The target is the gamma-butyrobetaine hydroxylase-like N-terminal domain-containing protein from Pseudomonadota.

Target sequence: MSEAPERIAVTNDRSDLRLTFAQGEPLTLSAHRLRAACKCAHCTRARIDNTFPATFEFLSITDVVPQGHFGINIAFSDGHARGIYPWSYLRAIAAA

Starting minibinder: QKKSFLFYYRIIKRLRKRIKRLLRLAKKSSNSSVADDFEEDVDIIVEIVEELGEEDDLDDEEIEELMKTFMEFMQFAINAIEEEIYNSQ

All structures and binding outcomes here are computed predictions, not measurements.

## Trial 1: Position 84

E84L, set against the starting design, is predicted to be equivalent. Neither glutamate nor leucine at this helix 3 position holds a steady contact with the target, which probably explains the indifference, although binder Phe76 picks up target Pro86. The starting sequence remains the working design.

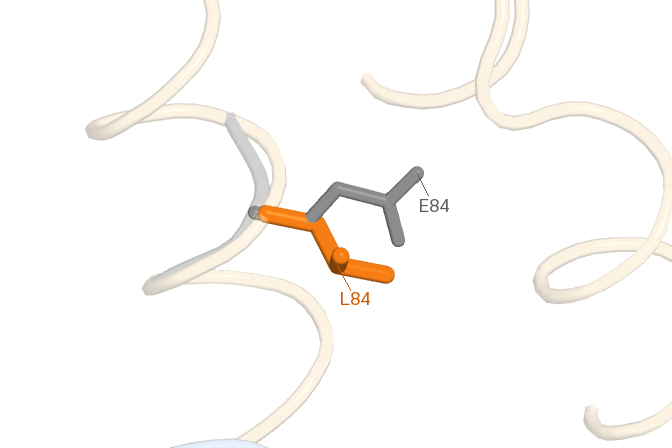
E84L, with the old side chain in gray overlaid on the new in orange; target residues, blue in close-ups, are too distant to appear. Each close-up shows one of several predicted models, with close polar atoms joined by dashes; the text follows the consensus of the predictions, so the two can differ.

## Trial 2: Position 41

With D41A in place, the binder is predicted to underperform the working design by a wide margin. Asp41, on binder helix 2, hydrogen-bonds to target His42 and forms a salt bridge with target Arg82. Alanine can do neither, and the variant cannot be placed reliably on the target, suggesting that these bonds anchor the complex.

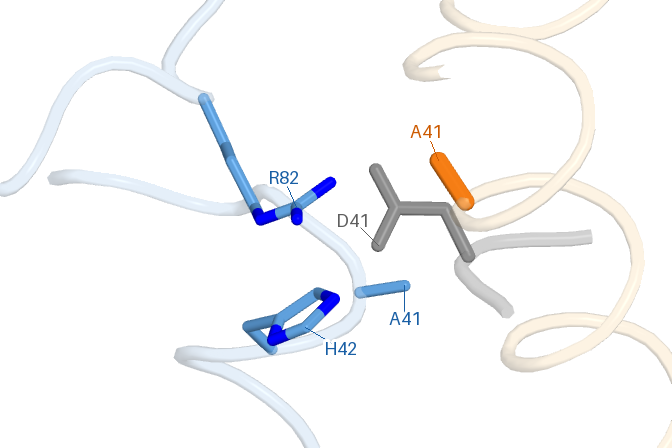
D41A beside target Ala41, His42 and Arg82.

## Trial 3: Positions 70 and 76

F70L+F76I is predicted to favor complex formation strongly, and the pair enters the working design. Binder Leu70 keeps the contact with target Thr44. Where Phe76 lay against target Gln67 and Ile84, Ile76 meets a hydrophobic patch on the target's strands: Phe70, Ile84 and Pro86.

The pose also shifts. Binder Phe38 gains target Ile84, binder Leu66 gains target Ile48, and binder Phe73 moves from target Ile84 to Cys40. Binder Glu47 loses its salt bridge to target Arg45, and binder Ile48 leaves target Thr44. Smaller aliphatic side chains may let the helices settle better, but neither substitution can be credited alone.

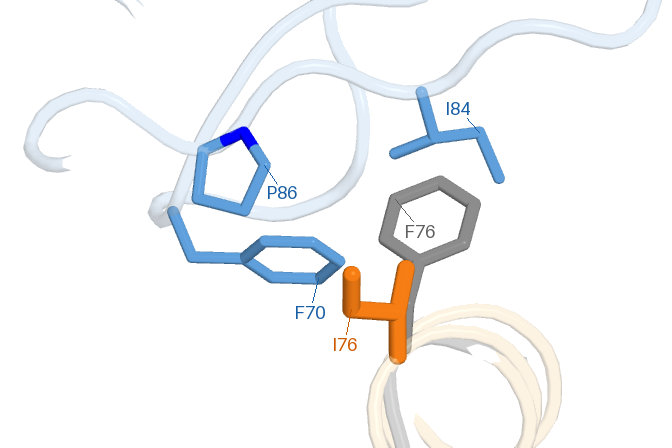
F76I, with the old binder overlaid on the new pose, beside target Phe70, Ile84 and Pro86.

## Trial 4: Positions 37 and 66

The D37E+L66V variant is modelled as neither stronger nor weaker than the working design, and is not kept. Binder Glu37 preserves the aspartate's packing and salt bridge with target Arg82, while binder Val66 still reaches target Ile48. Both substitutions conserve side-chain character, which plausibly accounts for the tolerance.

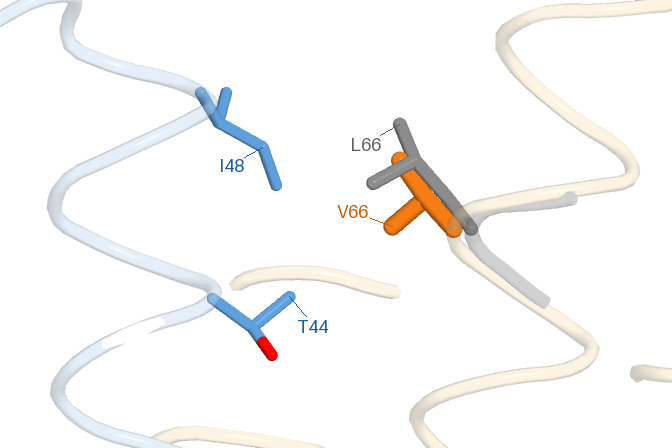
L66V near target Thr44 and Ile48.

## Trial 5: Positions 38 and 41

F38Y+D41T, compared with the working design, is predicted to be far worse. Beforehand, binder Phe38 rests on target Ile84 and binder Asp41 engages target His42 and Arg82; afterward, no dependable pose emerges. Threonine removes the charge and tyrosine adds a hydroxyl at a hydrophobic contact, so either could be responsible.

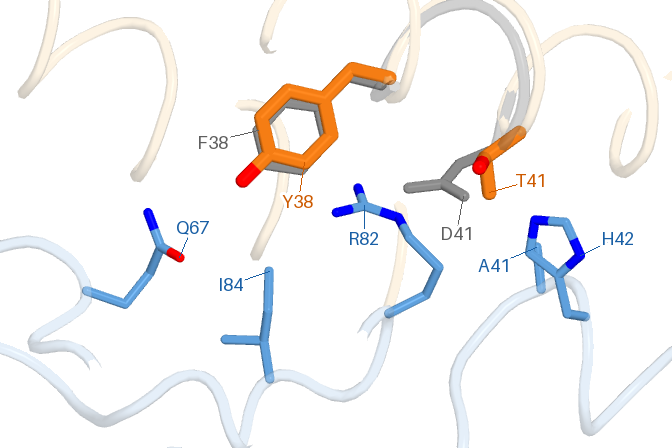
F38Y+D41T laid onto the earlier pose, with target Ala41, His42, Gln67, Arg82 and Ile84.

## Trial 6: Positions 37 and 51

With D37E+E51A in place, the binder is expected to fall far short of the working design. The original residues form salt bridges, Asp37 with target Arg82 and Glu51 with target Arg45, whereas the variant's placement is uncertain. Because D37E is tolerated in trial 4, suspicion falls on losing the long, charged side chain at 51, though that substitution is not tested alone.

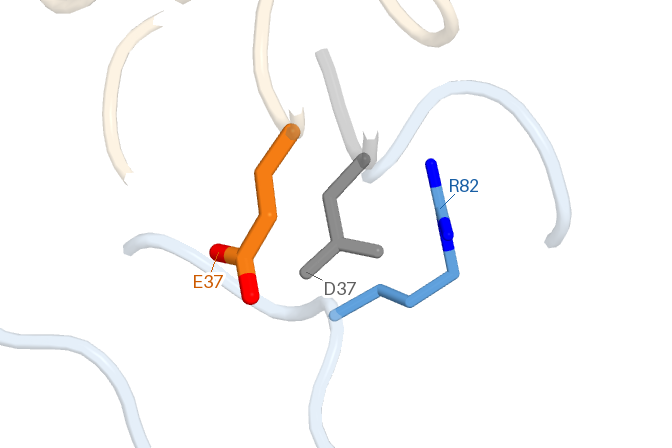
D37E next to target Arg82.

## Trial 7: Positions 76 and 80

I76L+A80R likely leaves complex formation unaffected, so the working design stands. Binder Leu76 covers the same target patch as isoleucine. Binder Arg80 adds a hydrogen bond to target Gln67, which alanine only rested against. Elsewhere, binder Phe73 regains target Ile84 and binder Glu83 loses target Gly68, so gains and losses may cancel.

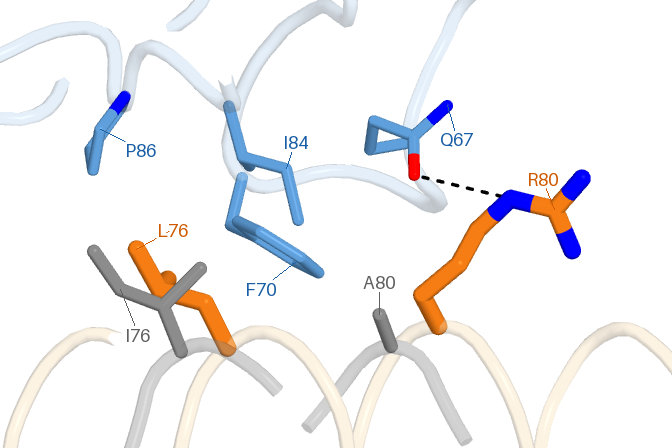
I76L+A80R with target Gln67, Phe70, Ile84 and Pro86.

## Trial 8: Position 41

Built from the working design, the D41E variant is predicted to be much the weaker binder. Glutamate retains the bonds to target His42 and Arg82, and even adds packing and a backbone hydrogen bond at target Ala41. However, the pose shifts, separating binder Asp37 from target Arg82 and binder Ile76 from target Phe70. The extra methylene seems to preserve local bonds at the expense of the wider fit.

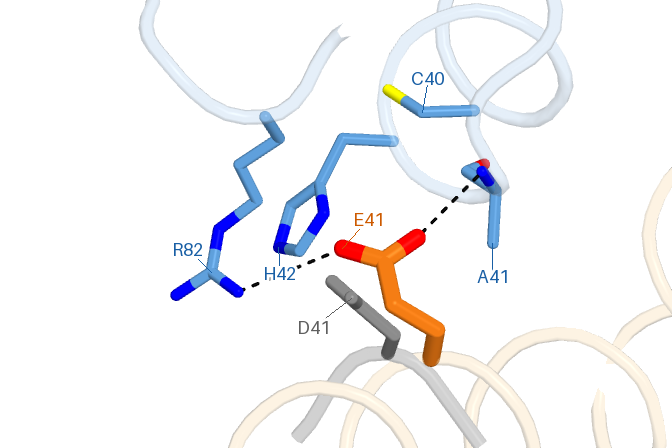
D41E among target Cys40, Ala41, His42 and Arg82.

## Trial 9: Position 44

I44F, against the working design, is computed to be far worse. Binder Ile44 sits against Ala41 and His42 in a target helix, and with phenylalanine there is no trustworthy bound arrangement. The ring is probably too bulky for this close approach between helices.

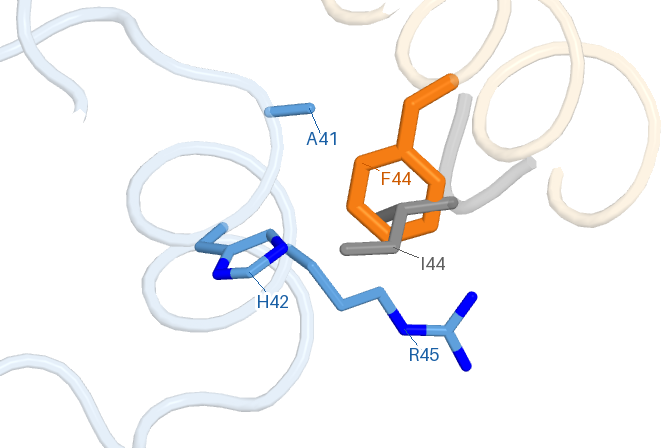
I44F facing target Ala41, His42 and Arg45.

## Trial 10: Position 84

With E84R in place, the binder is predicted to match the working design, which stays unchanged. Glutamate has no steady partner, and arginine only grazes target Gln67. Binder Glu40 gains a hydrogen bond to target His42 without evident benefit. As in trial 1, position 84 looks peripheral.

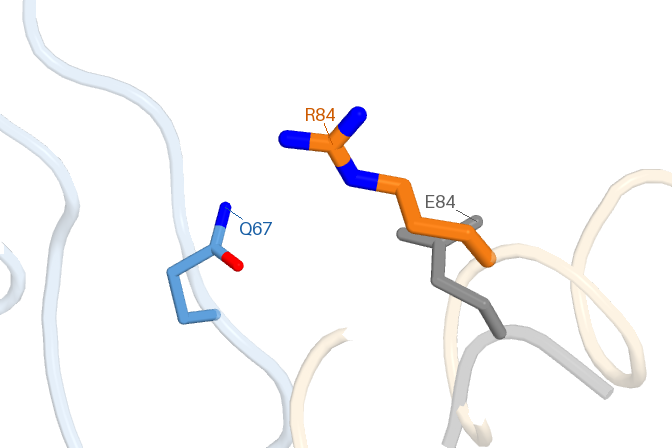
E84R near target Gln67.

## Trial 11: Position 44

I44L likely disfavors complex formation. Leucine touches target Ala41 and His42 just as isoleucine does, but binder Glu40 loses target His42, and binder Ile48 parts from target Ile48. A new salt bridge between binder Glu72 and target Lys39 does not make up the difference. Together with I44F, this suggests that shape matters here as well as hydrophobicity.

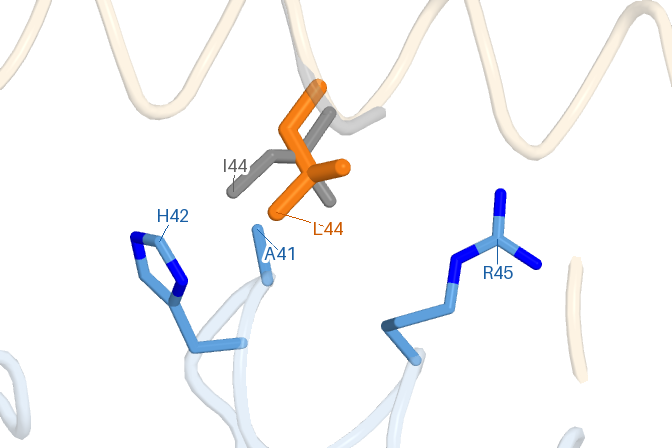
I44L facing target Ala41, His42 and Arg45.

## Trial 12: Position 41

The D41S variant is modelled as a far weaker binder than the working design. Serine can form hydrogen bonds but cannot replace the salt bridge to target Arg82, and no reliable pose is found. The series at 41 suggests that engaging target His42 and Arg82 productively takes both the charge and the length of aspartate.

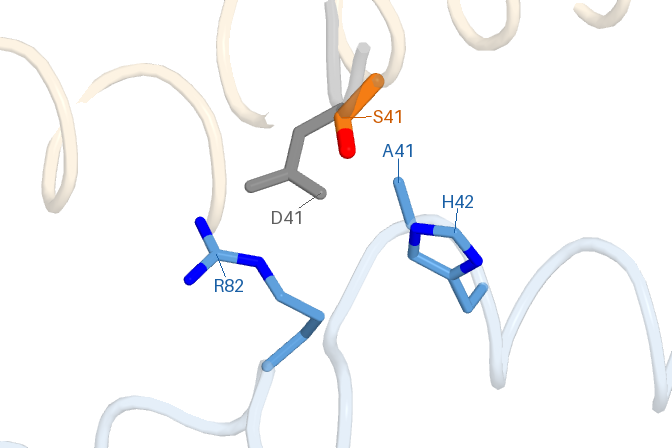
D41S laid onto the earlier pose, beside target Ala41, His42 and Arg82.

## Trial 13: Positions 47 and 48

E47M+I48V, relative to the working design, is predicted to be far worse. Binder Glu47 only brushes target Arg45, while binder Ile48 lies against target Arg45 and Ile48. The variant's placement is too uncertain to give new contacts. Valine's shorter reach, the loss of an acid near the arginine, or both may be to blame.

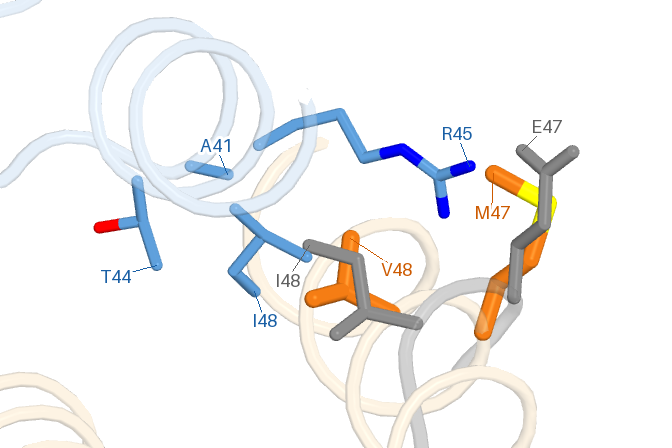
E47M+I48V with target Ala41, Thr44, Arg45 and Ile48.

## Trial 14: Position 38

With F38L in place, the binder is expected to underperform the working design severely. Phenylalanine reaches target Ile84, whereas leucine merely skims target Arg82. Binder Glu40 also loses target His42, while binder Glu72 gains a salt bridge to target Lys39. The ring's reach to the hydrophobic strand surface appears important.

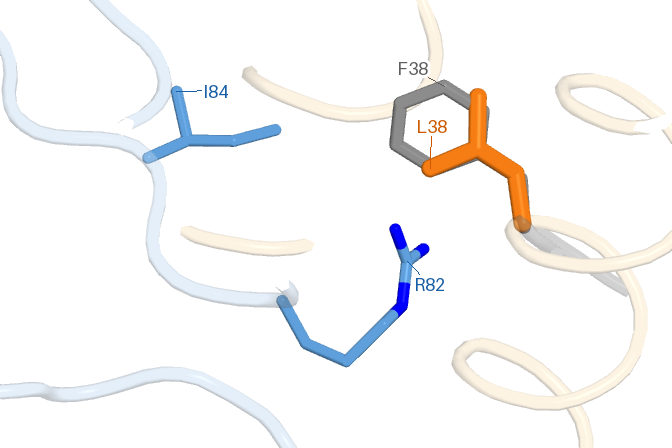
F38L near target Arg82 and Ile84.

## Trial 15: Position 37

D37Q is predicted to disfavor complex formation strongly. Binder Gln37 stays against target Arg82, but a backbone hydrogen bond replaces the salt bridge. Binder Glu40 gives up target His42 and pairs with that arginine instead. Since glutamate is tolerated at 37 in trial 4, the missing negative charge is the likely cause.

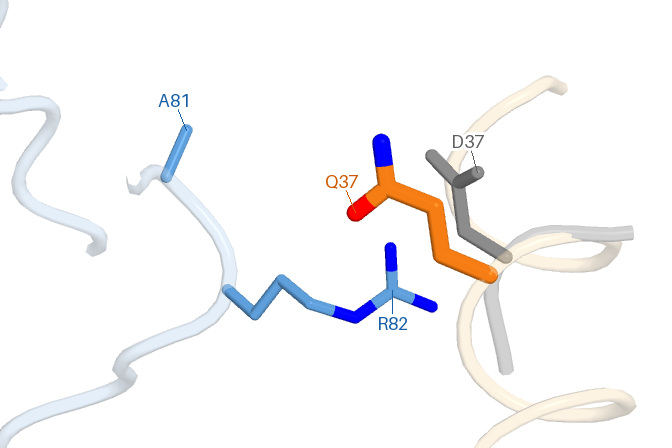
D37Q beside target Ala81 and Arg82.

## Trial 16: Position 73

Built from the working design, the F73E variant is the stronger predicted binder and is carried forward. Phenylalanine contacts target Cys40; glutamate instead lies along the neighboring loop residue, target Lys39. Binder Leu70 loses target Thr44. An acid may suit the positive surroundings of the lysine, although no salt bridge is modelled and the contacts alone do not establish the cause.

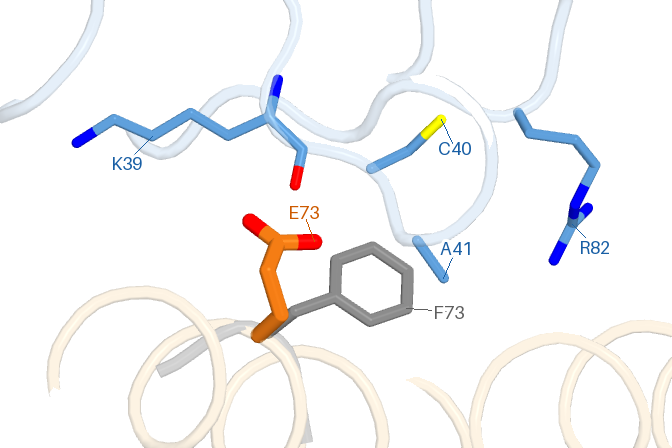
F73E with target Lys39, Cys40, Ala41 and Arg82.

## Trial 17: Position 51

E51R, against the updated working design, is predicted to be equivalent and is not adopted. Glutamate's salt bridge to target Arg45 gives way to arginine's with target Asp49, and binder Ile44 gains contact with target Arg45. The charge reversal is probably tolerated because the target offers a partner of either sign.

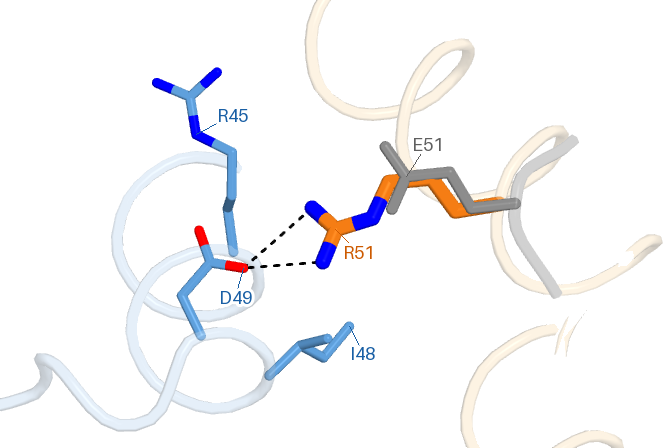
E51R beside target Arg45, Ile48 and Asp49.

## Trial 18: Positions 37 and 83

With D37E+E83D in place, the binder is computed to match the working design, so neither substitution is kept. Binder Asp37 by now makes only marginal contact with target Arg82, and glutamate restores the packing and salt bridge. Binder Asp83 keeps the contact with target Gly68 and adds a hydrogen bond to its backbone. The contacts do not explain why these additions bring no gain.

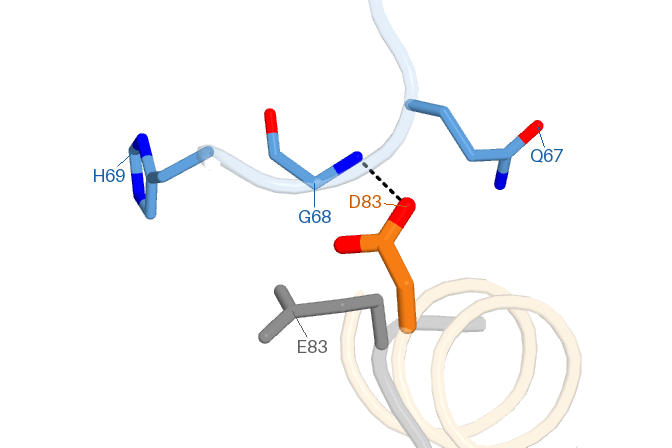
E83D near target Gln67, Gly68 and His69.

## Trial 19: Position 87

N87R likely leaves complex formation unaffected, and the working design is retained. Neither asparagine nor arginine holds a steady contact with the target, consistent with this end of binder helix 3 lying outside the interface.

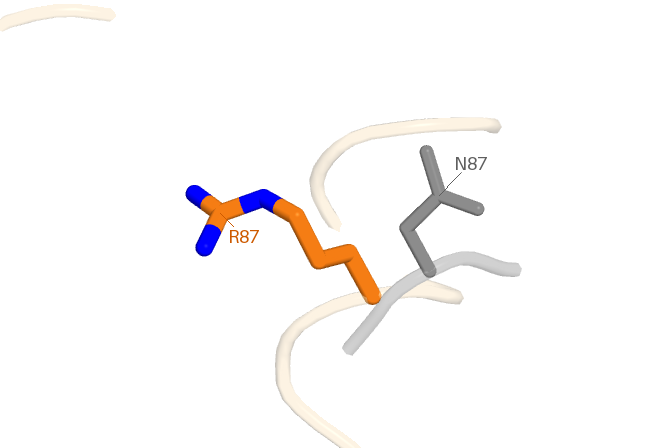
N87R, with no target residue near enough to be drawn.

## The resulting design

The best design overall carries F70L+F73E+F76I. It is predicted to bind far better than the starting design, and its interface is modelled with confidence.

Final sequence: QKKSFLFYYRIIKRLRKRIKRLLRLAKKSSNSSVADDFEEDVDIIVEIVEELGEEDDLDDEEIEELMKTLMEEMQIAINAIEEEIYNSQ

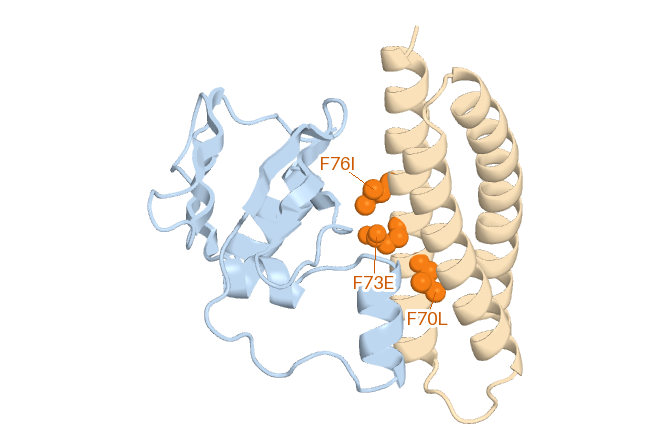
The final complex, with the target in pale blue, the binder in pale orange and side chains that differ from the start as orange spheres.

## What the target wants

On binder helix 2, the predictions favor aspartate at 41 for target His42 and Arg82, phenylalanine at 38 for target Ile84, and isoleucine at 44 for target Ala41 and His42. They also favor an acid at 37, near target Arg82, and accept either glutamate or arginine at 51. Binder Ile45 and Ile48 supply further packing against the target helix, though neither is tested alone.

On binder helix 3, they favor glutamate at 73 beside target Lys39, and isoleucine or leucine at 76 on target Phe70, Ile84 and Pro86, accompanied by leucine at binder position 70. The substitutions tried at 66, 80, 83, 84 and 87 offer no predicted gain, even where they add hydrogen bonds.

The predictions argue against replacing binder Asp41, even with glutamate, and against shrinking Phe38, reshaping Ile44 or neutralizing Asp37. The pairs D37E+E51A and E47M+I48V are also best avoided. On helix 2 especially, a chemically conservative substitution can be costly, so side-chain length and shape deserve as much care as charge.